Nanobody Recognition of SCY1-like Protein 2

Target, SCY1-like protein 2 from Araneoidea (possibly a single domain): MQIKFFMEPAVHALQYLDVIQMKDSTHKSHFYHSLQGTLFSIPKKLWFQHVLPSLKTELQSPEVLAAALQPLLFMIEESTVEEYQNEILPVFRTVFSMPKSVQATVTLLENLDIIMKKTPKSDIKADVLPMLYSAFESTTPQIQVTKSY

Starting nanobody, numbered sequentially along its chain: EVQLVESGGGLVRAGGSLRLSCAASLRTSNIRIIFMGWFRQDPGKEREFVAAIYWVASDTSYPDSVKGRFTISKDNARNAVYLQMNNLKPEDTAVYYCAVLVVDRREFTIYTYWGQGTQVTVSS

Predicted complex (target, then binder):
């Protein structure tokens, strides 16, 4: 199917983002997973001008963070280092220090190679490494270890 | 689940060298190593970070107290890390613990595993 303008799924996704704050967490989570598949049909200019600004507020909500990270990480993987550092990183930077569910933490750790590859070293040292040490210290130890503290 | 096997501790004179080894046995395929490292502890004190290697990126990290003297390395095929300790000082005397942070992709959670420790003693 050839469309001269936006594909129907792309237009629907952009319209949904305009009213995203009115949706409950279950509908948001379903939408975020479908958005990942639709992003390749949305021009990158609109990723930065429309999708990211709409996600910014959602990324500050621990309840939906794990789901909202999915489309964000897809955009990071499909962007150049320059696009990531200039457009995505300013929105993404706050995620490292905020409270996170286990699911959001696992999602970030599963994508750590992409994050480490594209993130400037100063941001890795300031934000990413402290997040990793925090996850290490807060995790319940398993087998072979006595943890008294 | 993960099992850690440590080796390489012992007694050495100041200025000497030791090499610690730690191998992780991954009992299921859903476990992914995020980083491995070494910590040390004097009796009655909190554990002190010594060295870490981030598994995918291979980046390393050290505190200033050991930087330039200690080197961590890995062997992907064996899921193992090694700590080369050079120019050892009496203040390096401690029990050294191997540790690993993993993601369990089936349970969608993270776990930390610790070895049982190996004694390093540096005499004057």

All structures and effects on binding described here are computed, not measured.

1. Y54K+T112I ranks far worse than the starting nanobody, which remains the parent sequence. In the parent, Y54 of CDR2 rests against target L129 and L132 and hydrogen-bonds to target Y133, while T112 of CDR3 bonds to the backbone of target F136. The variant has no reliable placement. Putting a lysine charge beside leucines is plausibly costly, but the changes cannot be judged separately.

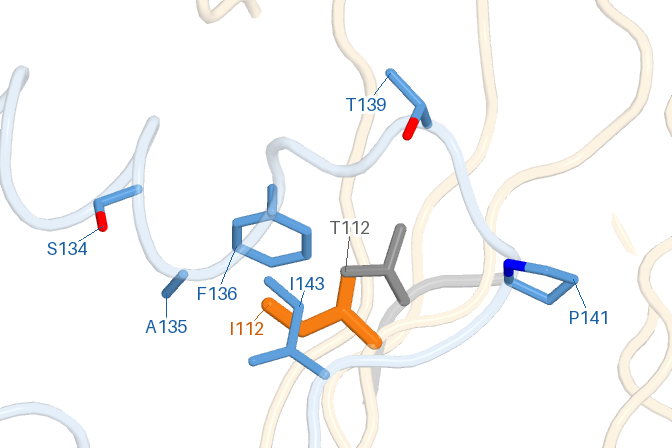
T112I is shown near target F136 and T139, with the old side chain gray, the new one orange and target residues blue. Throughout, dashed lines are the polar contacts of just the one model drawn; a bond that most other predictions lack is treated as absent in the text.

2. The calculation strongly disfavors I34F+A99L+I110H+Y111Q. Binder I34 and A99 originally meet target L109 and F136, respectively, whereas binder I110 and Y111 only graze the surface. The larger side chains at 34 and 99 may crowd the interface, although the modelled complex is too uncertain to show this.

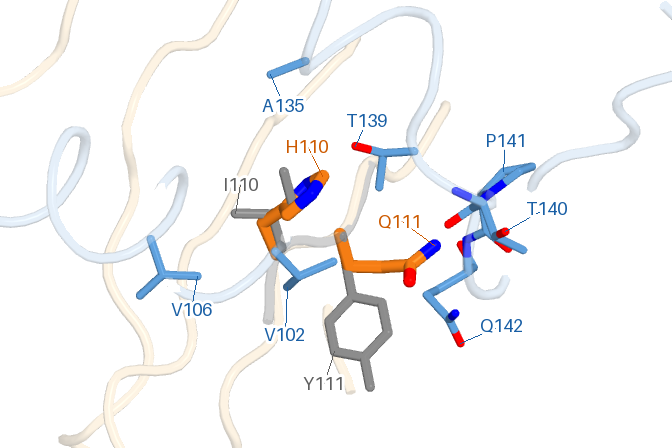
I110H and Y111Q are superimposed on the parent's pose near target A135, T139 and Q142.

3. With A99V+T112S, the modelled interface improves, and this variant becomes the parent sequence. Both CDR3 positions stay against target F136, with valine offering the ring more nonpolar surface than alanine. Binder S112 trades the hydrogen bond to the F136 backbone for one to target T139 and a main-chain bond with target Q142. Binder I110 and W114 also gain contact with target A135 and P141, respectively. Either change could account for the benefit.

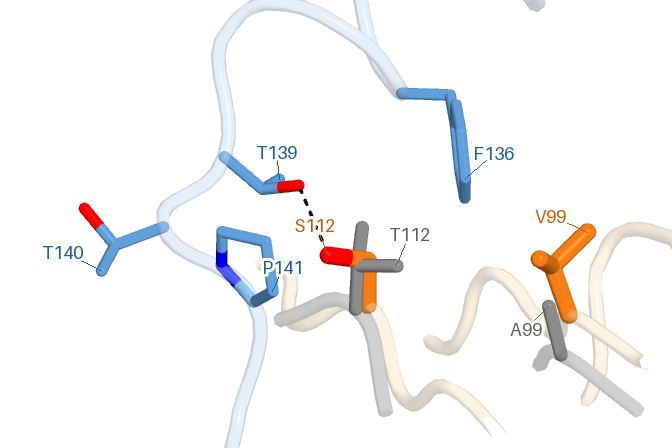
T112S and A99V appear beside target F136, T139, T140 and P141.

4. D59N+L101Y+S112T is predicted to weaken binding greatly, and no dependable pose emerges. Neutral asparagine cannot keep the salt bridge between D59 of CDR2 and target K121, and the other changes alter CDR3 residues that lie against target F136. The contacts do not reveal which matters most.

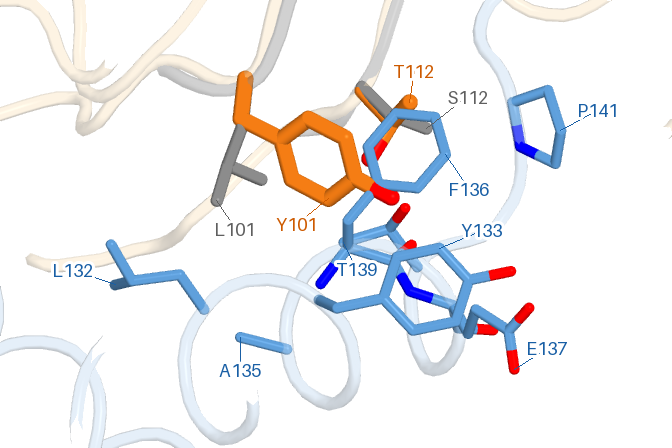
S112T and L101Y are overlaid on the parent's pose near target A135, F136 and T139.

5. A57G+V99A+F108G+S112T ranks worse than the parent sequence. The glycines give up the contact of binder A57 with target M116 and most of the hold of binder F108 around target Q103 and V106. Binder positions 99 and 112 still touch target F136, but the hydrogen bonds from 112 disappear. Lost contact and a more flexible backbone are both reasonable explanations.

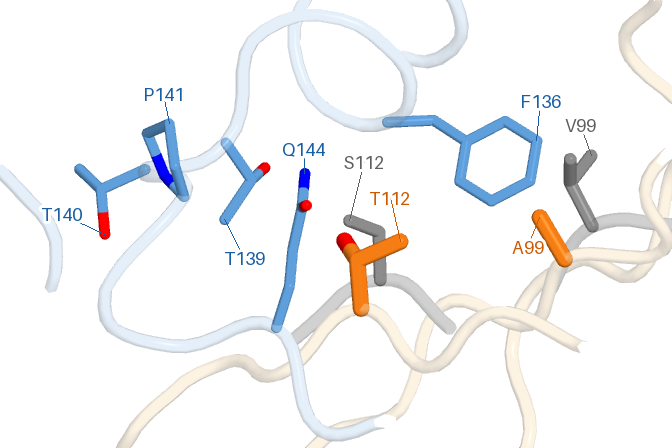
S112T and V99A are drawn with target F136, T139 and P141.

6. F35Y+S61A+T109S+Y113M is expected to hurt considerably. In the parent, F35 of CDR1 sits against target L132 and F136, and Y113 of CDR3 against target Q142, while binder S61 and T109 are peripheral. Burying a new hydroxyl at position 35 could be unfavorable, but the variant yields no trustworthy structure in which to check.

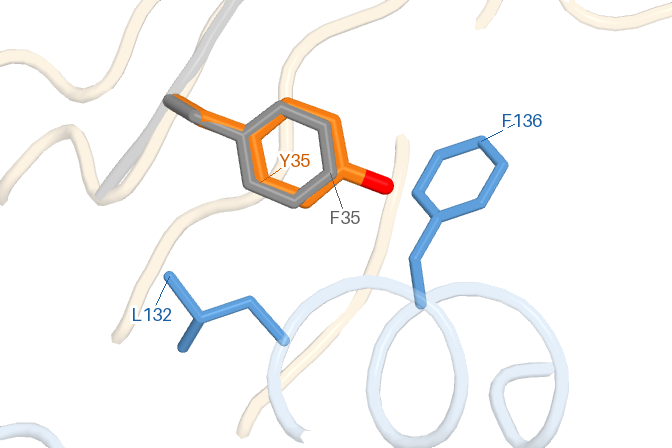
F35Y is placed on the parent's pose beside target L132 and F136.

7. The modelled interface deteriorates sharply with F108K+T109E+S112T. These CDR3 changes remove the ring that covers target Q103 and V106, introduce a charge near target V102 and V106, and replace the serine bonded to target T139. With the variant's position unresolved, the cause remains open.

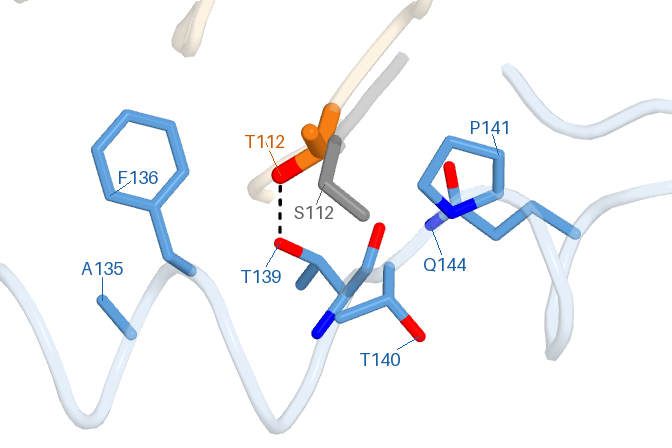
S112T is shown among target A135, F136, T139 and P141.

8. R105K+Y111I ranks far below the parent sequence. Binder K105 still touches target E110 but lacks the salt bridge made by arginine, and binder I111 retains the contact with target Q142. The missing ion pair may contribute. Framework W114, however, gains main-chain hydrogen bonds with target Q142 and Q144, so the contacts explain the size of the decline poorly.

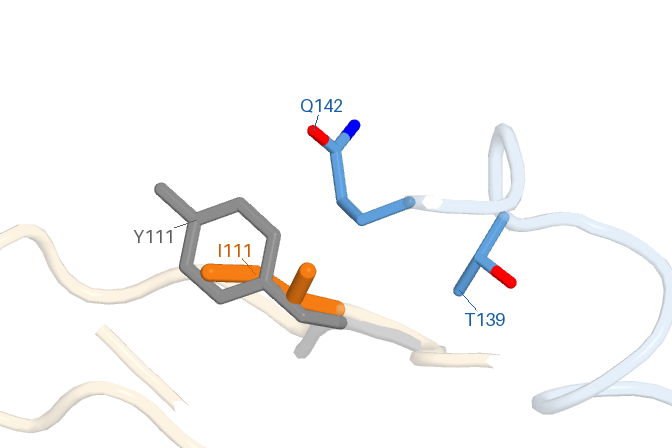
Y111I appears next to target T139 and Q142.

9. Y54I+F108K+S112T is predicted to strengthen binding and becomes the parent sequence. Binder I54 loses target L112 but keeps M116, L129 and L132, a nonpolar patch suited to an aliphatic side chain. Binder K108 exchanges the ring's contacts for a salt bridge with target E110, and T112 preserves the hydrogen bond to target T139. The nanobody shifts, bringing framework F39 onto target I143 and framework F49 onto target V145. F108K and S112T also occur in variant 7, so their effect appears to depend on the accompanying changes.

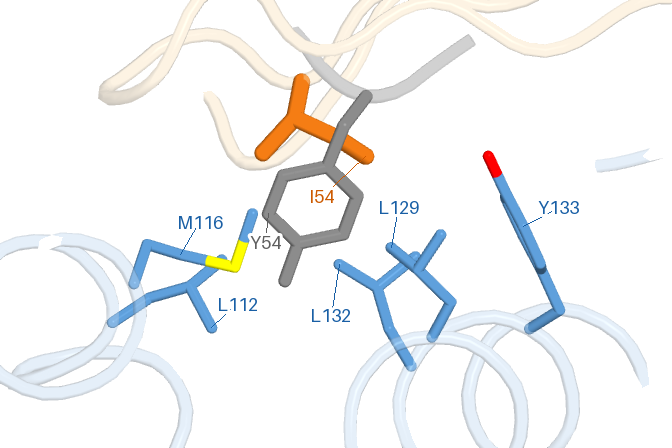
Y54I is drawn with target L112, M116, L129, L132 and Y133.

10. D59N+T109E leaves the ranking essentially unchanged, and the parent is retained. Binder N59 stays against target M116 without the salt bridge to K121, and binder E109, like threonine, only brushes target V102 and V106. The bridge seems dispensable here, though new contacts from binder I110 to target T105, V106 and L109 may compensate.

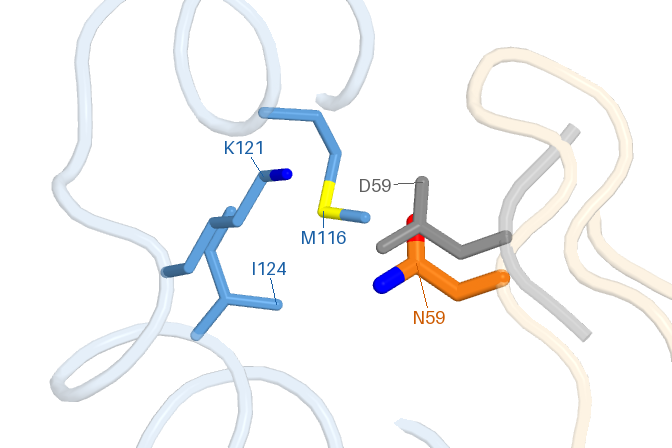
D59N is shown beside target M116, K121 and I124.

11. I54F+V99A+K108R+I110V is strongly disfavored by the calculation. Locally, little seems lost: binder F54 adds target L112, A99 still meets target F136, R108 keeps the bridge to target E110, and position 110 moves from target A135 and T139 to V106 and L109. The whole nanobody shifts, however, and its framework releases target I143 and V145. That rearrangement may matter more than any individual side-chain contact.

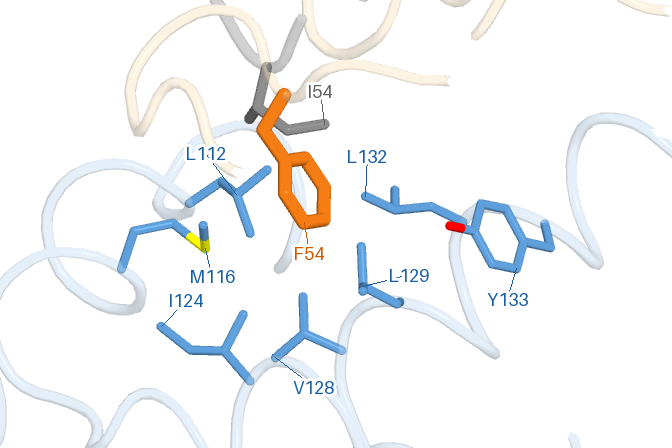
I54F appears among target L112, M116, L129 and L132.

12. I34M+D59W+S61F ranks much worse. Binder M34 keeps target L109 but loses L132. Binder W59 spreads over target M116, K121 and I124 without a salt bridge, and binder F61 meets target L129 in place of serine's hydrogen bond to target Y133. The framework again leaves target I143 and V145, suggesting that the added bulk in CDR2 displaces the nanobody.

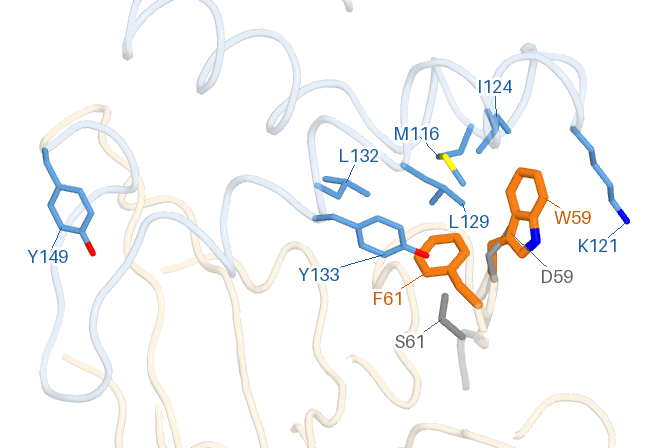
D59W and S61F are shown with target M116, K121, L129 and Y133.

13. K108R+T112V is predicted to bind about as well as the parent sequence and is not carried forward. Binder R108 maintains the bridge to target E110 and adds hydrogen bonds to target Q103 and T107. Binder V112 lacks the hydroxyl that bonds to target T139, but lies against F136, T139 and P141. Lost framework contacts with target I143 and V145 may offset the gains.

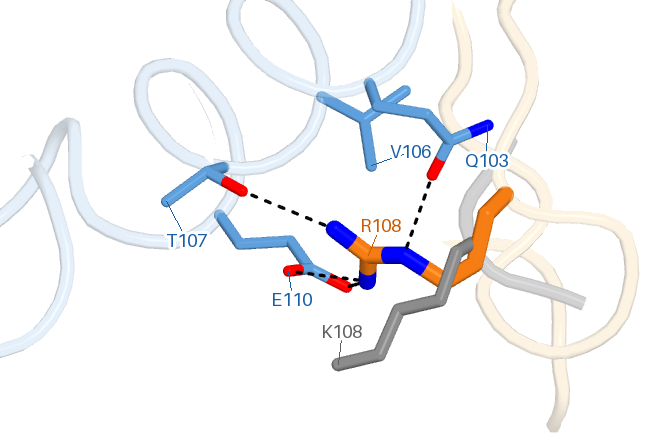
K108R is drawn beside target Q103, V106, T107 and E110.

14. With F35Y+D59S+S61Y+R105I, predicted binding weakens markedly, and no credible pose remains. The changes add a hydroxyl where binder F35 meets target L132, Y133 and F136, remove the charge paired with target K121, and enlarge the serine bonded to target Y133. Binder R105 has only a marginal contact to lose. The echoes of variants 6 and 12 cast suspicion on positions 35 and 61, without isolating either.

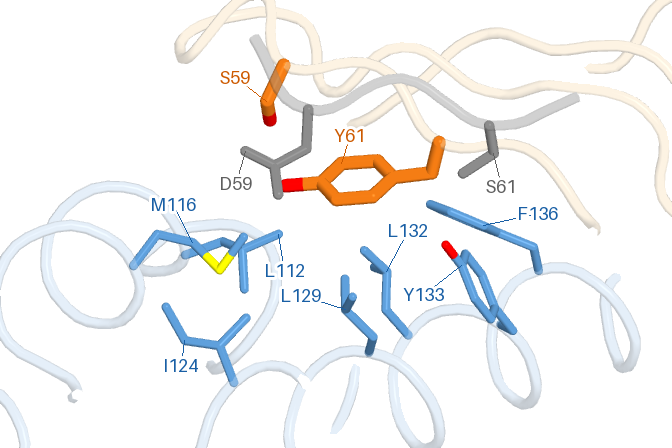
S61Y and D59S appear near target M116, L129 and Y133.

15. The calculation favors R32K+L101Y+T109E+I110V, and these changes are kept. In CDR1, R32 has no stable partner in the parent, whereas K32 forms a salt bridge with target D113 and a hydrogen bond to the backbone of target E110. In CDR3, Y101 keeps leucine's contact with target F136 and extends to L109 and A135. Binder E109 and V110 touch the target only lightly, and T112 loses its bond to target T139. The lysine and tyrosine are the likeliest contributors, though neither is tested alone, and L101Y also occurs in the disfavored variant 4.

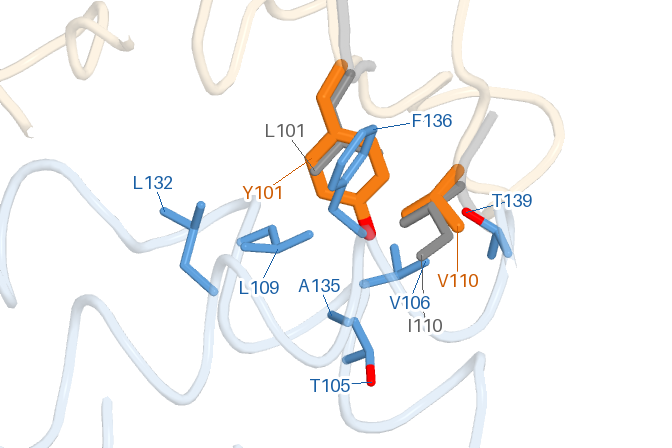
L101Y and I110V are shown with target V106, L109, A135 and F136.

The best design is variant 15, which ranks far above the start and has a confidently predicted interface. It carries R32K+Y54I+A99V+L101Y+F108K+T109E+I110V, with position 112 restored to threonine.

Final sequence: EVQLVESGGGLVRAGGSLRLSCAASLRTSNIKIIFMGWFRQDPGKEREFVAAIIWVASDTSYPDSVKGRFTISKDNARNAVYLQMNNLKPEDTAVYYCVVYVVDRREKEVYTYWGQGTQVTVSS

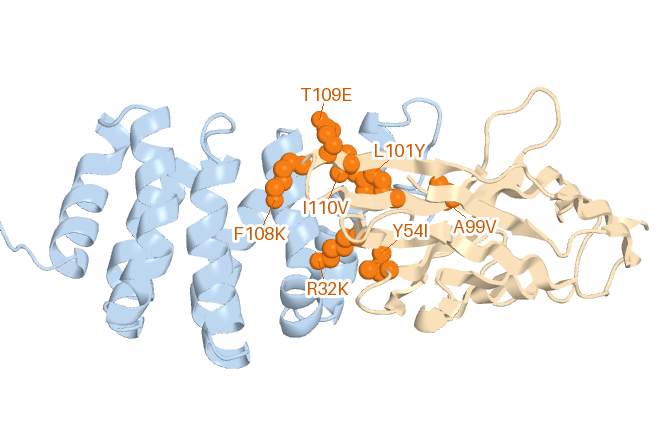
The whole final complex shows the target in pale blue, the binder in pale orange and the side chains that differ from the start as orange spheres.

The predictions favor a binder that surrounds target F136 with aromatic and compact side chains, here F35, F39, V99, Y101, T112 and W114. The neighboring nonpolar surface suits aliphatic residues: binder I34 and V103 against target L109, and binder I54 against target M116, L129 and L132. At the acidic edge, the preferred design pairs binder K32 with target D113 and binder K108 with target E110. It also keeps a small polar residue, S61, bonded to target Y133, and holds framework F39 and F49 against the target loop containing I143 and V145.

The calculations tend to disfavor variants with a charge at binder position 54, tyrosine at 35, a large ring at 61, replacements for I34, or glycines in place of contacting side chains. Each of these cautions is inferred from combined changes. Additional local contacts are not enough for a better prediction when they come at the expense of the framework's fit against the target.